The target is a phosphate ABC transporter substrate-binding protein from Burkholderiales. The site is a largely helical surface with neighbouring loops, and the binder is a nanobody.

Target sequence: MIALSALAGGMLAGAPALAADVYVIANSGLELSADDIRDVFIGEKQVAGSAKIVPLDNAGLQKAFLEKAIKLDATKYGAIWTKKGFRDGLNPPPVKSGDAEVIAAVKSTPGAVGYVSSAPAGVKVVQKY

Starting nanobody: QVQLQESGGGLVQAGGSLRLSCTTSGFTFSNFFLSWFRQAPGEEREFVGAINVRYDATDYADSVKGRFTISRDNAKNTFYLQMNSLKTEDTAVYYCAKRDVLPDPPEEPSKYYWGQGTQVTVSS

In silico complex, binder last:
């Protein structure tokens, strides 16, 4: 019988969400290596050369980013920033609601680095996870 | 207008327990820190502990770690400091405070909002 209807692009169902790629993107003026990404997001690196780094979190992708790139769960990530916020005076990364807002902020903000679920055209990609 | 009001202070014997409350109003933004500070007579205000509201994650000063616990009840707009195994050195006016984690712009300074304080006195 015809397998055509099984063309189900069954790729809708779950695998994409569980295997979702995470692309770290940066403002064109920011020189940041992939090796520095973890330190930036846990508050251990605040500058790249003379540029202040502005890390941005993405609410819709944060769990995947923390698991893949940072190797922390949200609770431990929050504990790091609670300590740095009160002991070191550092602010946690601002949280954008999704990819579009991260892309806009990365394009418009010197030193910005964020992450999104698909590689945007015309934006510097630092690392895929 | 941001308002913070402490309650639950009082006199307690060493080894005892007390629970402070901080009722909050005038803000709905969810990305901020809520914290407890204390000030003994003649001393500077000292950090006790904080909660990052977004992550429900806490941090404590070494002097109180393991004895004090911060928690919150969002339905009541209240956060708490549970103080156990109290020592005379814990005697102080206790303040709750709020500090925003501003989303943008990065140039704005963080601002603290303070309650009026509640006295805790630990007797031997």
């Amino acid at each position: 019988m015809i397998a055509l209807s099984a063309l189900a692009g069954g790729m809708l169902a779950g695998a994409p969400a569980l295997a979702a790629d995470v692309y770290v993107i940066a403002n064109s003026g920011l020189e940041l290596s992939a090796d520095d990404i973890r330190d930036v997001f846990i508050g251990e690196k605040q500058v790249a050369g003379s540029a202040k780094i502005v890390p941005l979190d993405n609410a819709g992708l944060q769990k995947a980013f923390l698991e893949k790139a940072i190797k922390l769960d949200a609770t431990k990530y929050g504990a790091i920033w609670t300590k740095k916020g009160f002991r070191d005076g550092l602010n946690p990364p601002p949280v954008k609601s999704g990819d579009a807002e991260v892309i806009a902020a990365v394009k418009s903000t010197p030193g910005a680095v964020g992450y999104v679920s698909s590689a945007p055209a015309g934006v510097k990609v630092v690392q895929k996870y | 207008q941001v308002q913070l009001q402490e309650s639950g202070g009082g006199l307690v014997q060493a080894g005892g327990s007390l629970r402070l409350s901080c009722t909050t109003s005038g803000f709905t933004f969810s990305n901020f820190f809520l914290s407890w500070f204390r000030q003994a007579p003649g001393e500077e205000r000292e950090f006790v502990g904080a909660i990052n509201v977004r992550y429900d994650a806490t941090d404590y000063a070494d002097s109180v770690k393991g004895r004090f616990t911060i928690s919150r009840d969002n339905a009541k707009n209240t956060f708490y400091l549970q103080m156990n195994s109290l020592k005379t050195e814990d005697t102080a006016v206790y303040y709750c405070a709020k500090r925003d984690v501003l989303p943008d712009p990065p140039e704005e300074p963080s601002k603290y909002y303070w309650g009026q304080g509640t006295q805790v006195t630990v007797s031997s």

All structures and binding outcomes here are computed predictions, not measurements. Numbering runs sequentially along each chain rather than following an antibody scheme.

At the start, the nanobody's CDR2 lies along the target helix bearing Tyr77, Gly78 and Thr82, while CDR1 and framework side chains gather around the target's Phe86. CDR3 reaches the loop that follows, from Leu90 to Lys96. Every replacement below is in the nanobody, and the partners it touches belong to the target.

The first mutant combines Phe33Leu, Asn52Leu, Val53Thr and Pro105Tyr. Phe33 in CDR1 rests against Trp81, Thr82, Phe86 and Pro92, and Asn52 in CDR2 against Thr82, while the other two have no consistent partner. The combination is predicted to bind more tightly and becomes the working design. Leu33 sits on Thr82 and Gly85, Leu52 reaches Trp81, Thr82 and Pro92, and Tyr105 grazes Lys52. Leu52 may be taking over hydrophobic surface vacated by the phenyl ring, though no single replacement can be credited.

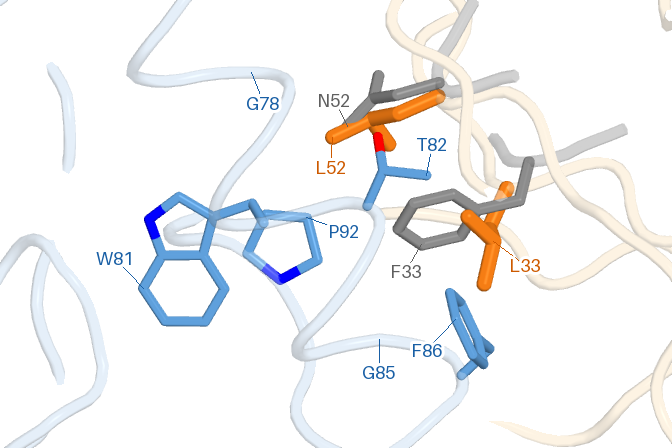
Phe33Leu and Asn52Leu near Trp81, Thr82 and Phe86, with old side chains in gray, new ones in orange and target residues in blue. Dashes in these pictures mark polar contacts in a single prediction; the text goes by what most predictions agree on, which may be fewer bonds.

Asn31Asp changes a CDR1 residue that only brushes Val95. It is expected to help, and is carried forward. Asp31 has no steady partner, but the nanobody's Arg54 trades its hydrogen bond to Gln62 for one to the Pro93 backbone and settles against Pro92. The benefit may therefore be indirect, with the new charge influencing where the arginine lies.

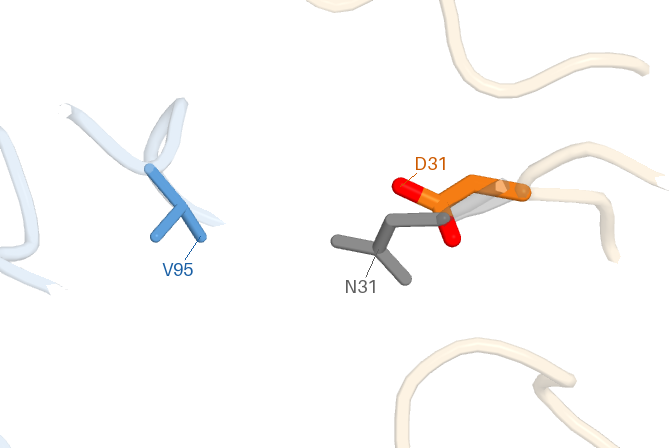
Asn31Asp beside the target's Val95.

Arg54Leu, Tyr55Ser and Pro103Glu come together. In CDR2, Arg54 lies on Pro92 and Val95 while bonding to the Pro93 backbone, and Tyr55 covers Tyr77 and Gly78 while hydrogen bonding to Gln62. Pro103 in CDR3 skims Pro94. This mutant is predicted to bind far more weakly and is dropped. It cannot be placed reliably on the target, so its contacts are unknown, but losing adjacent side chains that both pack and hydrogen bond is a plausible cause.

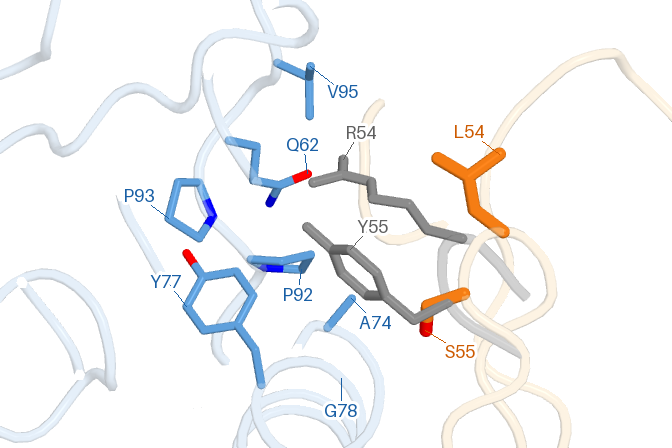
Tyr55Ser and Arg54Leu laid onto the earlier pose, near the target's Gln62, Tyr77, Pro93 and Val95.

Arg54Tyr alters only the arginine that meets Pro92, Pro93 and Val95. The replacement is expected to hurt, so arginine stays. Tyr54 keeps Val95 but neither proline, and the nanobody's Val101 slips off Asn91. A rigid ring probably cannot follow this loop and reach its backbone as the flexible arginine does.

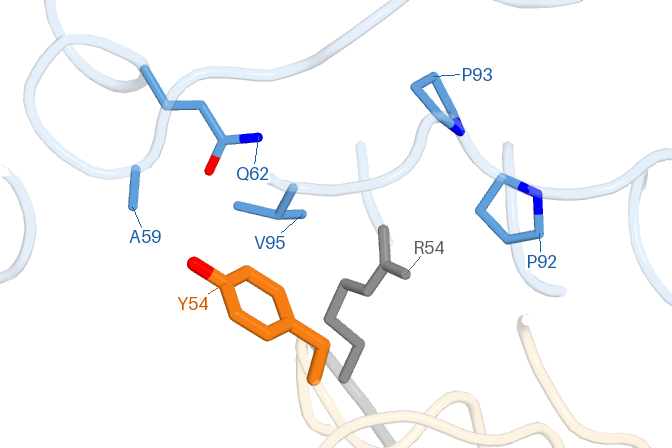
Arg54Tyr with the target's Gln62, Pro92, Pro93 and Val95.

The next mutant carries Ser35Asp, Leu52Lys, Arg99Ser and Ser110Thr. Ser35 lightly touches Phe86, Ser110 lightly touches Asn91, and Leu52 leans on Trp81 and Thr82. Arg99 in CDR3 lies against Gly89 and hydrogen bonds to Asn91 and the Gly85 backbone. Predicted binding is much weaker, and the working design stands. No trustworthy pose emerges. Charges placed beside aromatic surface could be responsible, as could the removal of the arginine's hydrogen bonds.

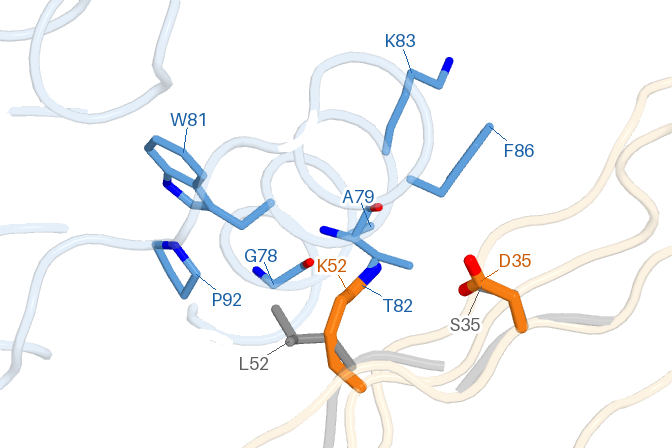
Leu52Lys and Ser35Asp superposed on the earlier pose, near the target's Trp81, Thr82 and Phe86.

Leu33Ile, Leu52Gly and Leu102Pro exchange three leucines. Leu33 at this point touches Thr82, Gly85 and Phe86, Leu52 touches Trp81 and Thr82, and Leu102 just reaches Asn91. The set is predicted to bind more weakly and is not kept. Ile33 holds Gly85 and Phe86 but loses Thr82, while Gly52 makes a backbone hydrogen bond to Thr82 but gives up Trp81. Packing around Phe86 also rearranges. Thinner coverage of the helix is the likely cost.

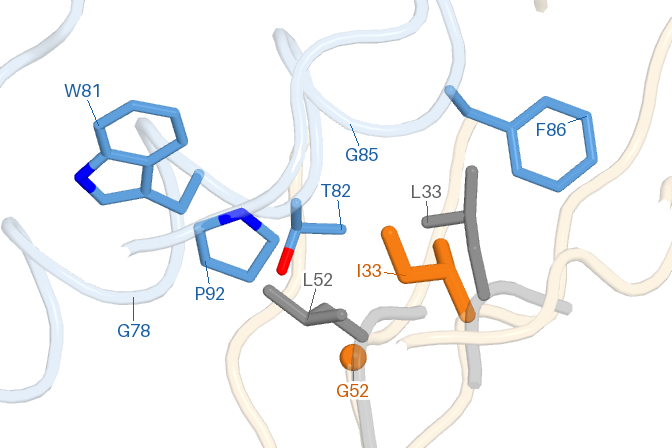
Leu33Ile and Leu52Gly against the target's Trp81, Thr82, Gly85 and Phe86.

Val101His changes a CDR3 residue nestled against Asn91 and Pro92. It is expected to hurt, and valine is retained. Histidine keeps only Pro92, which suggests that a compact nonpolar side chain fits this part of the loop better than a larger polar ring.

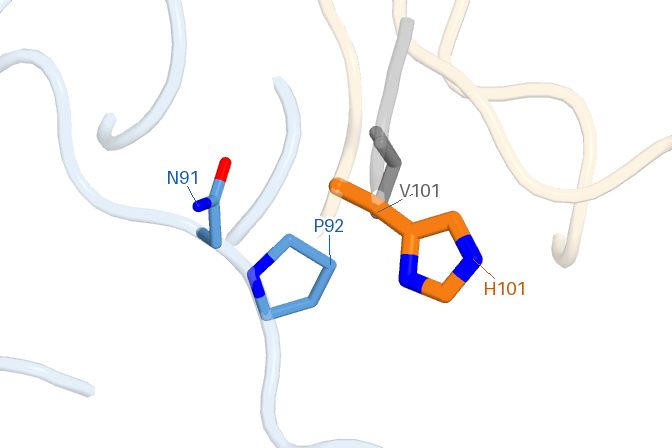
Val101His next to the target's Asn91 and Pro92.

Asp100Ile replaces the neighbouring residue, which has only a glancing contact with Asn91. The prediction is weaker binding, so aspartate remains. Ile100 makes no lasting contact, and so small a difference at the interface does not explain the result.

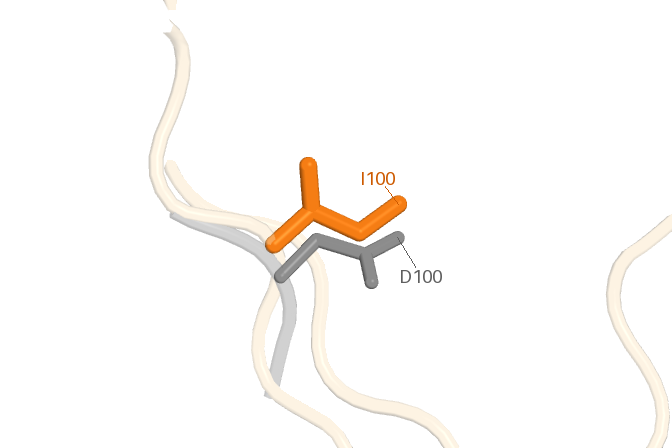
Asp100Ile, with no target residue near enough to be drawn.

Another mutant joins Tyr55Phe, Asp100Glu, Tyr105His and Ser110Arg. Tyr55 bonds to Gln62 and covers Tyr77 and Gly78, Asp100 and Ser110 graze Asn91, and Tyr105 currently has no steady partner. Together they are expected to hurt badly, and none is kept. The pose shifts: Arg110 engages Gly89, and the nanobody's Arg54 leaves Pro92 and forms a salt bridge with Asp57. Phe55 preserves the ring packing but lacks the hydroxyl for Gln62. That loss may matter, although it cannot be separated from the other changes.

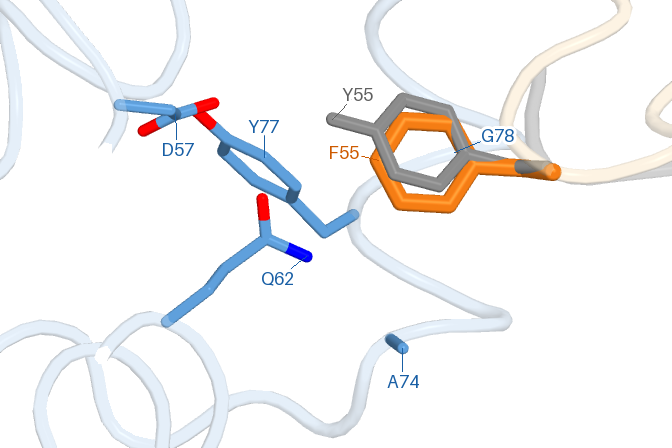
Tyr55Phe among the target's Asp57, Gln62, Tyr77 and Gly78.

Tyr55Asn changes that same partner of Gln62, Tyr77 and Gly78 on its own. This mutant is predicted to bind far more weakly, leaving the working design unchanged. There is no dependable pose to inspect, but here the effect belongs to a single position. Asparagine can hydrogen bond, yet is presumably too short to cover the helix and reach Gln62.

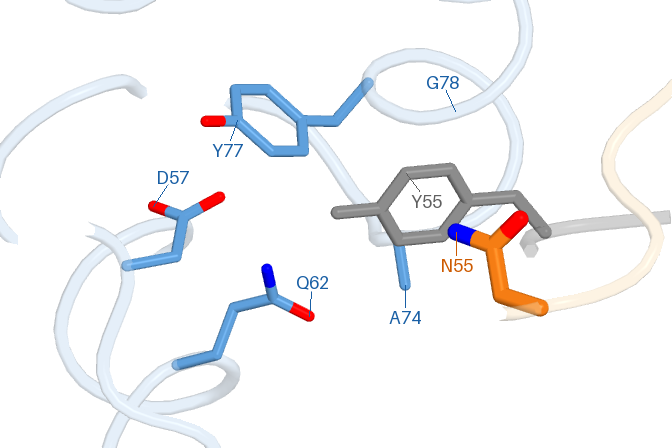
Tyr55Asn with the target's Gln62, Tyr77 and Gly78.

Leu33Ser puts a small polar residue where leucine meets Thr82, Gly85 and Phe86. Weaker binding is predicted, and leucine stays. Ser33 has no stable contact with the target, so this position seems to need enough nonpolar bulk to reach the helix.

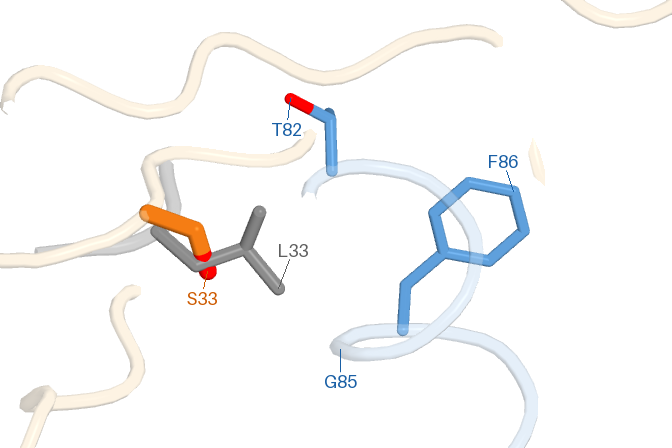
Leu33Ser facing the target's Thr82, Gly85 and Phe86.

Phe29Tyr in CDR1 arrives with Glu107Pro and Tyr112Lys in CDR3. None of the old residues consistently touches the target in the working design. The trio is predicted to bind more tightly, and all three replacements are carried forward. Pro107 brushes Lys52, while the others remain out of steady contact. Proline might stiffen CDR3 in a useful shape, but the contacts offer no real explanation.

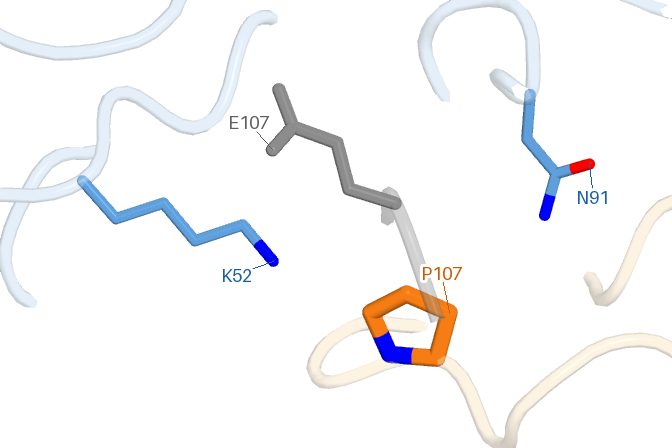
Glu107Pro near the target's Lys52 and Asn91, with the old binder laid onto the new pose.

Tyr105Pro restores the starting residue at a position where tyrosine now rests on Val54 and Thr109. Predicted binding is essentially unchanged, and the working design keeps tyrosine. Pro105 lies against Pro94 instead, so one peripheral contact apparently substitutes for the others.

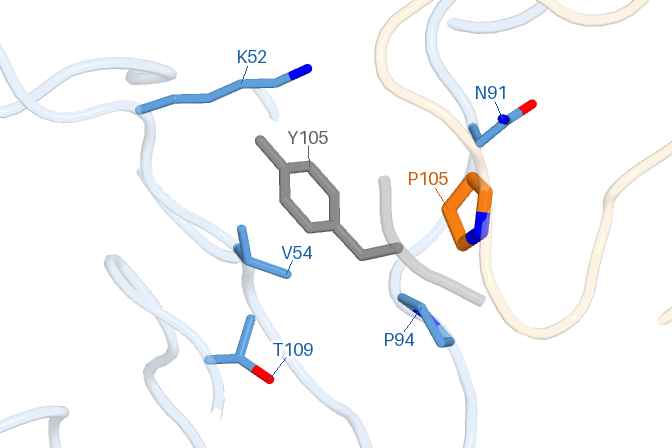
Tyr105Pro with the target's Val54, Pro94 and Thr109.

Ala57Thr, Arg99Tyr and Asp104Met span CDR2 and CDR3. Ala57 sits on Gly78 and bonds through its backbone to Thr82. Arg99 hydrogen bonds to Asn91 and the backbones of Gly85 and Leu90, and Asp104 forms a salt bridge with Lys96. The combination is expected to hurt and is set aside. Thr57 adds packing on Thr75 and Ala79 and further hydrogen bonds to the helix, but Tyr99 and Met104 disengage. The polar contacts lost from CDR3 probably outweigh anything threonine adds.

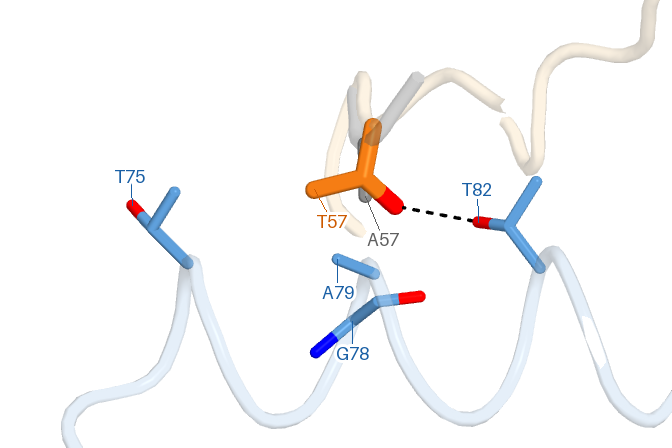
Ala57Thr along the target's Thr75, Gly78, Ala79 and Thr82.

Tyr55Leu, Ala57Val and Asp59Leu place branched aliphatic side chains along CDR2. Tyr55 engages Gln62, Tyr77 and Gly78, Ala57 meets Gly78 and Thr82, and Asp59 lies against Thr82, Lys83 and Phe86. Much weaker binding is predicted, and the mutant is not adopted. Leu59 keeps the same partners, Val57 gains Ala79 but loses the backbone bond to Thr82, and Leu55 retains only Gly78. Given Tyr55Asn, the missing tyrosine is the leading suspect.

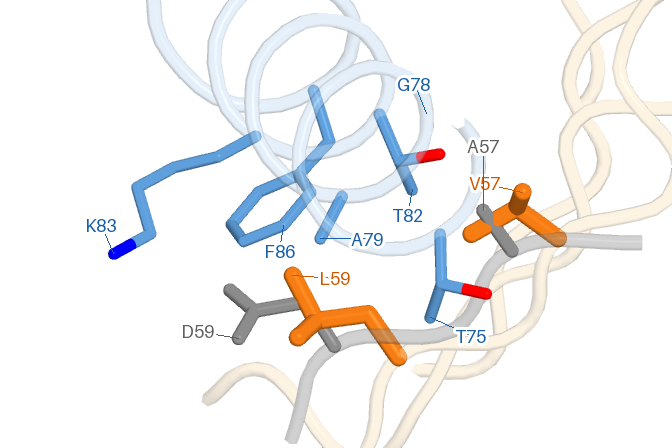
Asp59Leu and Ala57Val beside the target's Gly78, Ala79, Thr82, Lys83 and Phe86.

The best design overall is thus the one completed by Phe29Tyr, Glu107Pro and Tyr112Lys, which also carries Asn31Asp, Phe33Leu, Asn52Leu, Val53Thr and Pro105Tyr. It is predicted to bind far more tightly than the start, with a confidently modelled interface.

Final nanobody: QVQLQESGGGLVQAGGSLRLSCTTSGFTYSDFLLSWFRQAPGEEREFVGAILTRYDATDYADSVKGRFTISRDNAKNTFYLQMNSLKTEDTAVYYCAKRDVLPDYPPEPSKKYWGQGTQVTVSS

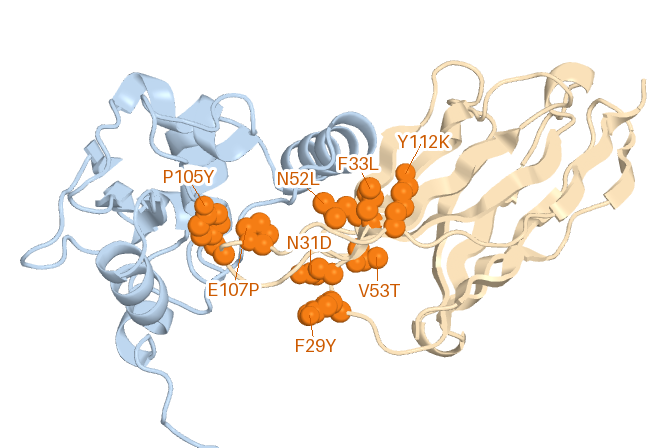
The whole final complex, with the target in pale blue, the nanobody in pale orange and side chains that differ from the start as orange spheres.

Against this target, the predictions favor nonpolar cover on the helix around Trp81, Thr82 and Phe86, supplied by the nanobody's Leu33, Leu52 and Phe47, with Ala57 and Asp59 alongside. They especially favor tyrosine at nanobody position 55, with its ring on Tyr77 and Gly78 and a hydrogen bond to Gln62: every mutant lacking it is predicted to bind far more weakly. Along the target's loop, they favor arginine at nanobody position 54 for the Pro93 backbone and a compact valine at 101. Arg99's hydrogen bonds and Asp104's salt bridge to Lys96 also look worth keeping, although those residues change only in combinations.

Aspartates at nanobody positions 31 and 100 are preferred despite little direct contact, while 105 accepts tyrosine or proline. The predictions argue against shrinking the helix-facing leucines, against trading hydrogen-bonding side chains for plain bulk and, more tentatively, against introducing charges at positions 35 and 52, beside the target's aromatic patch.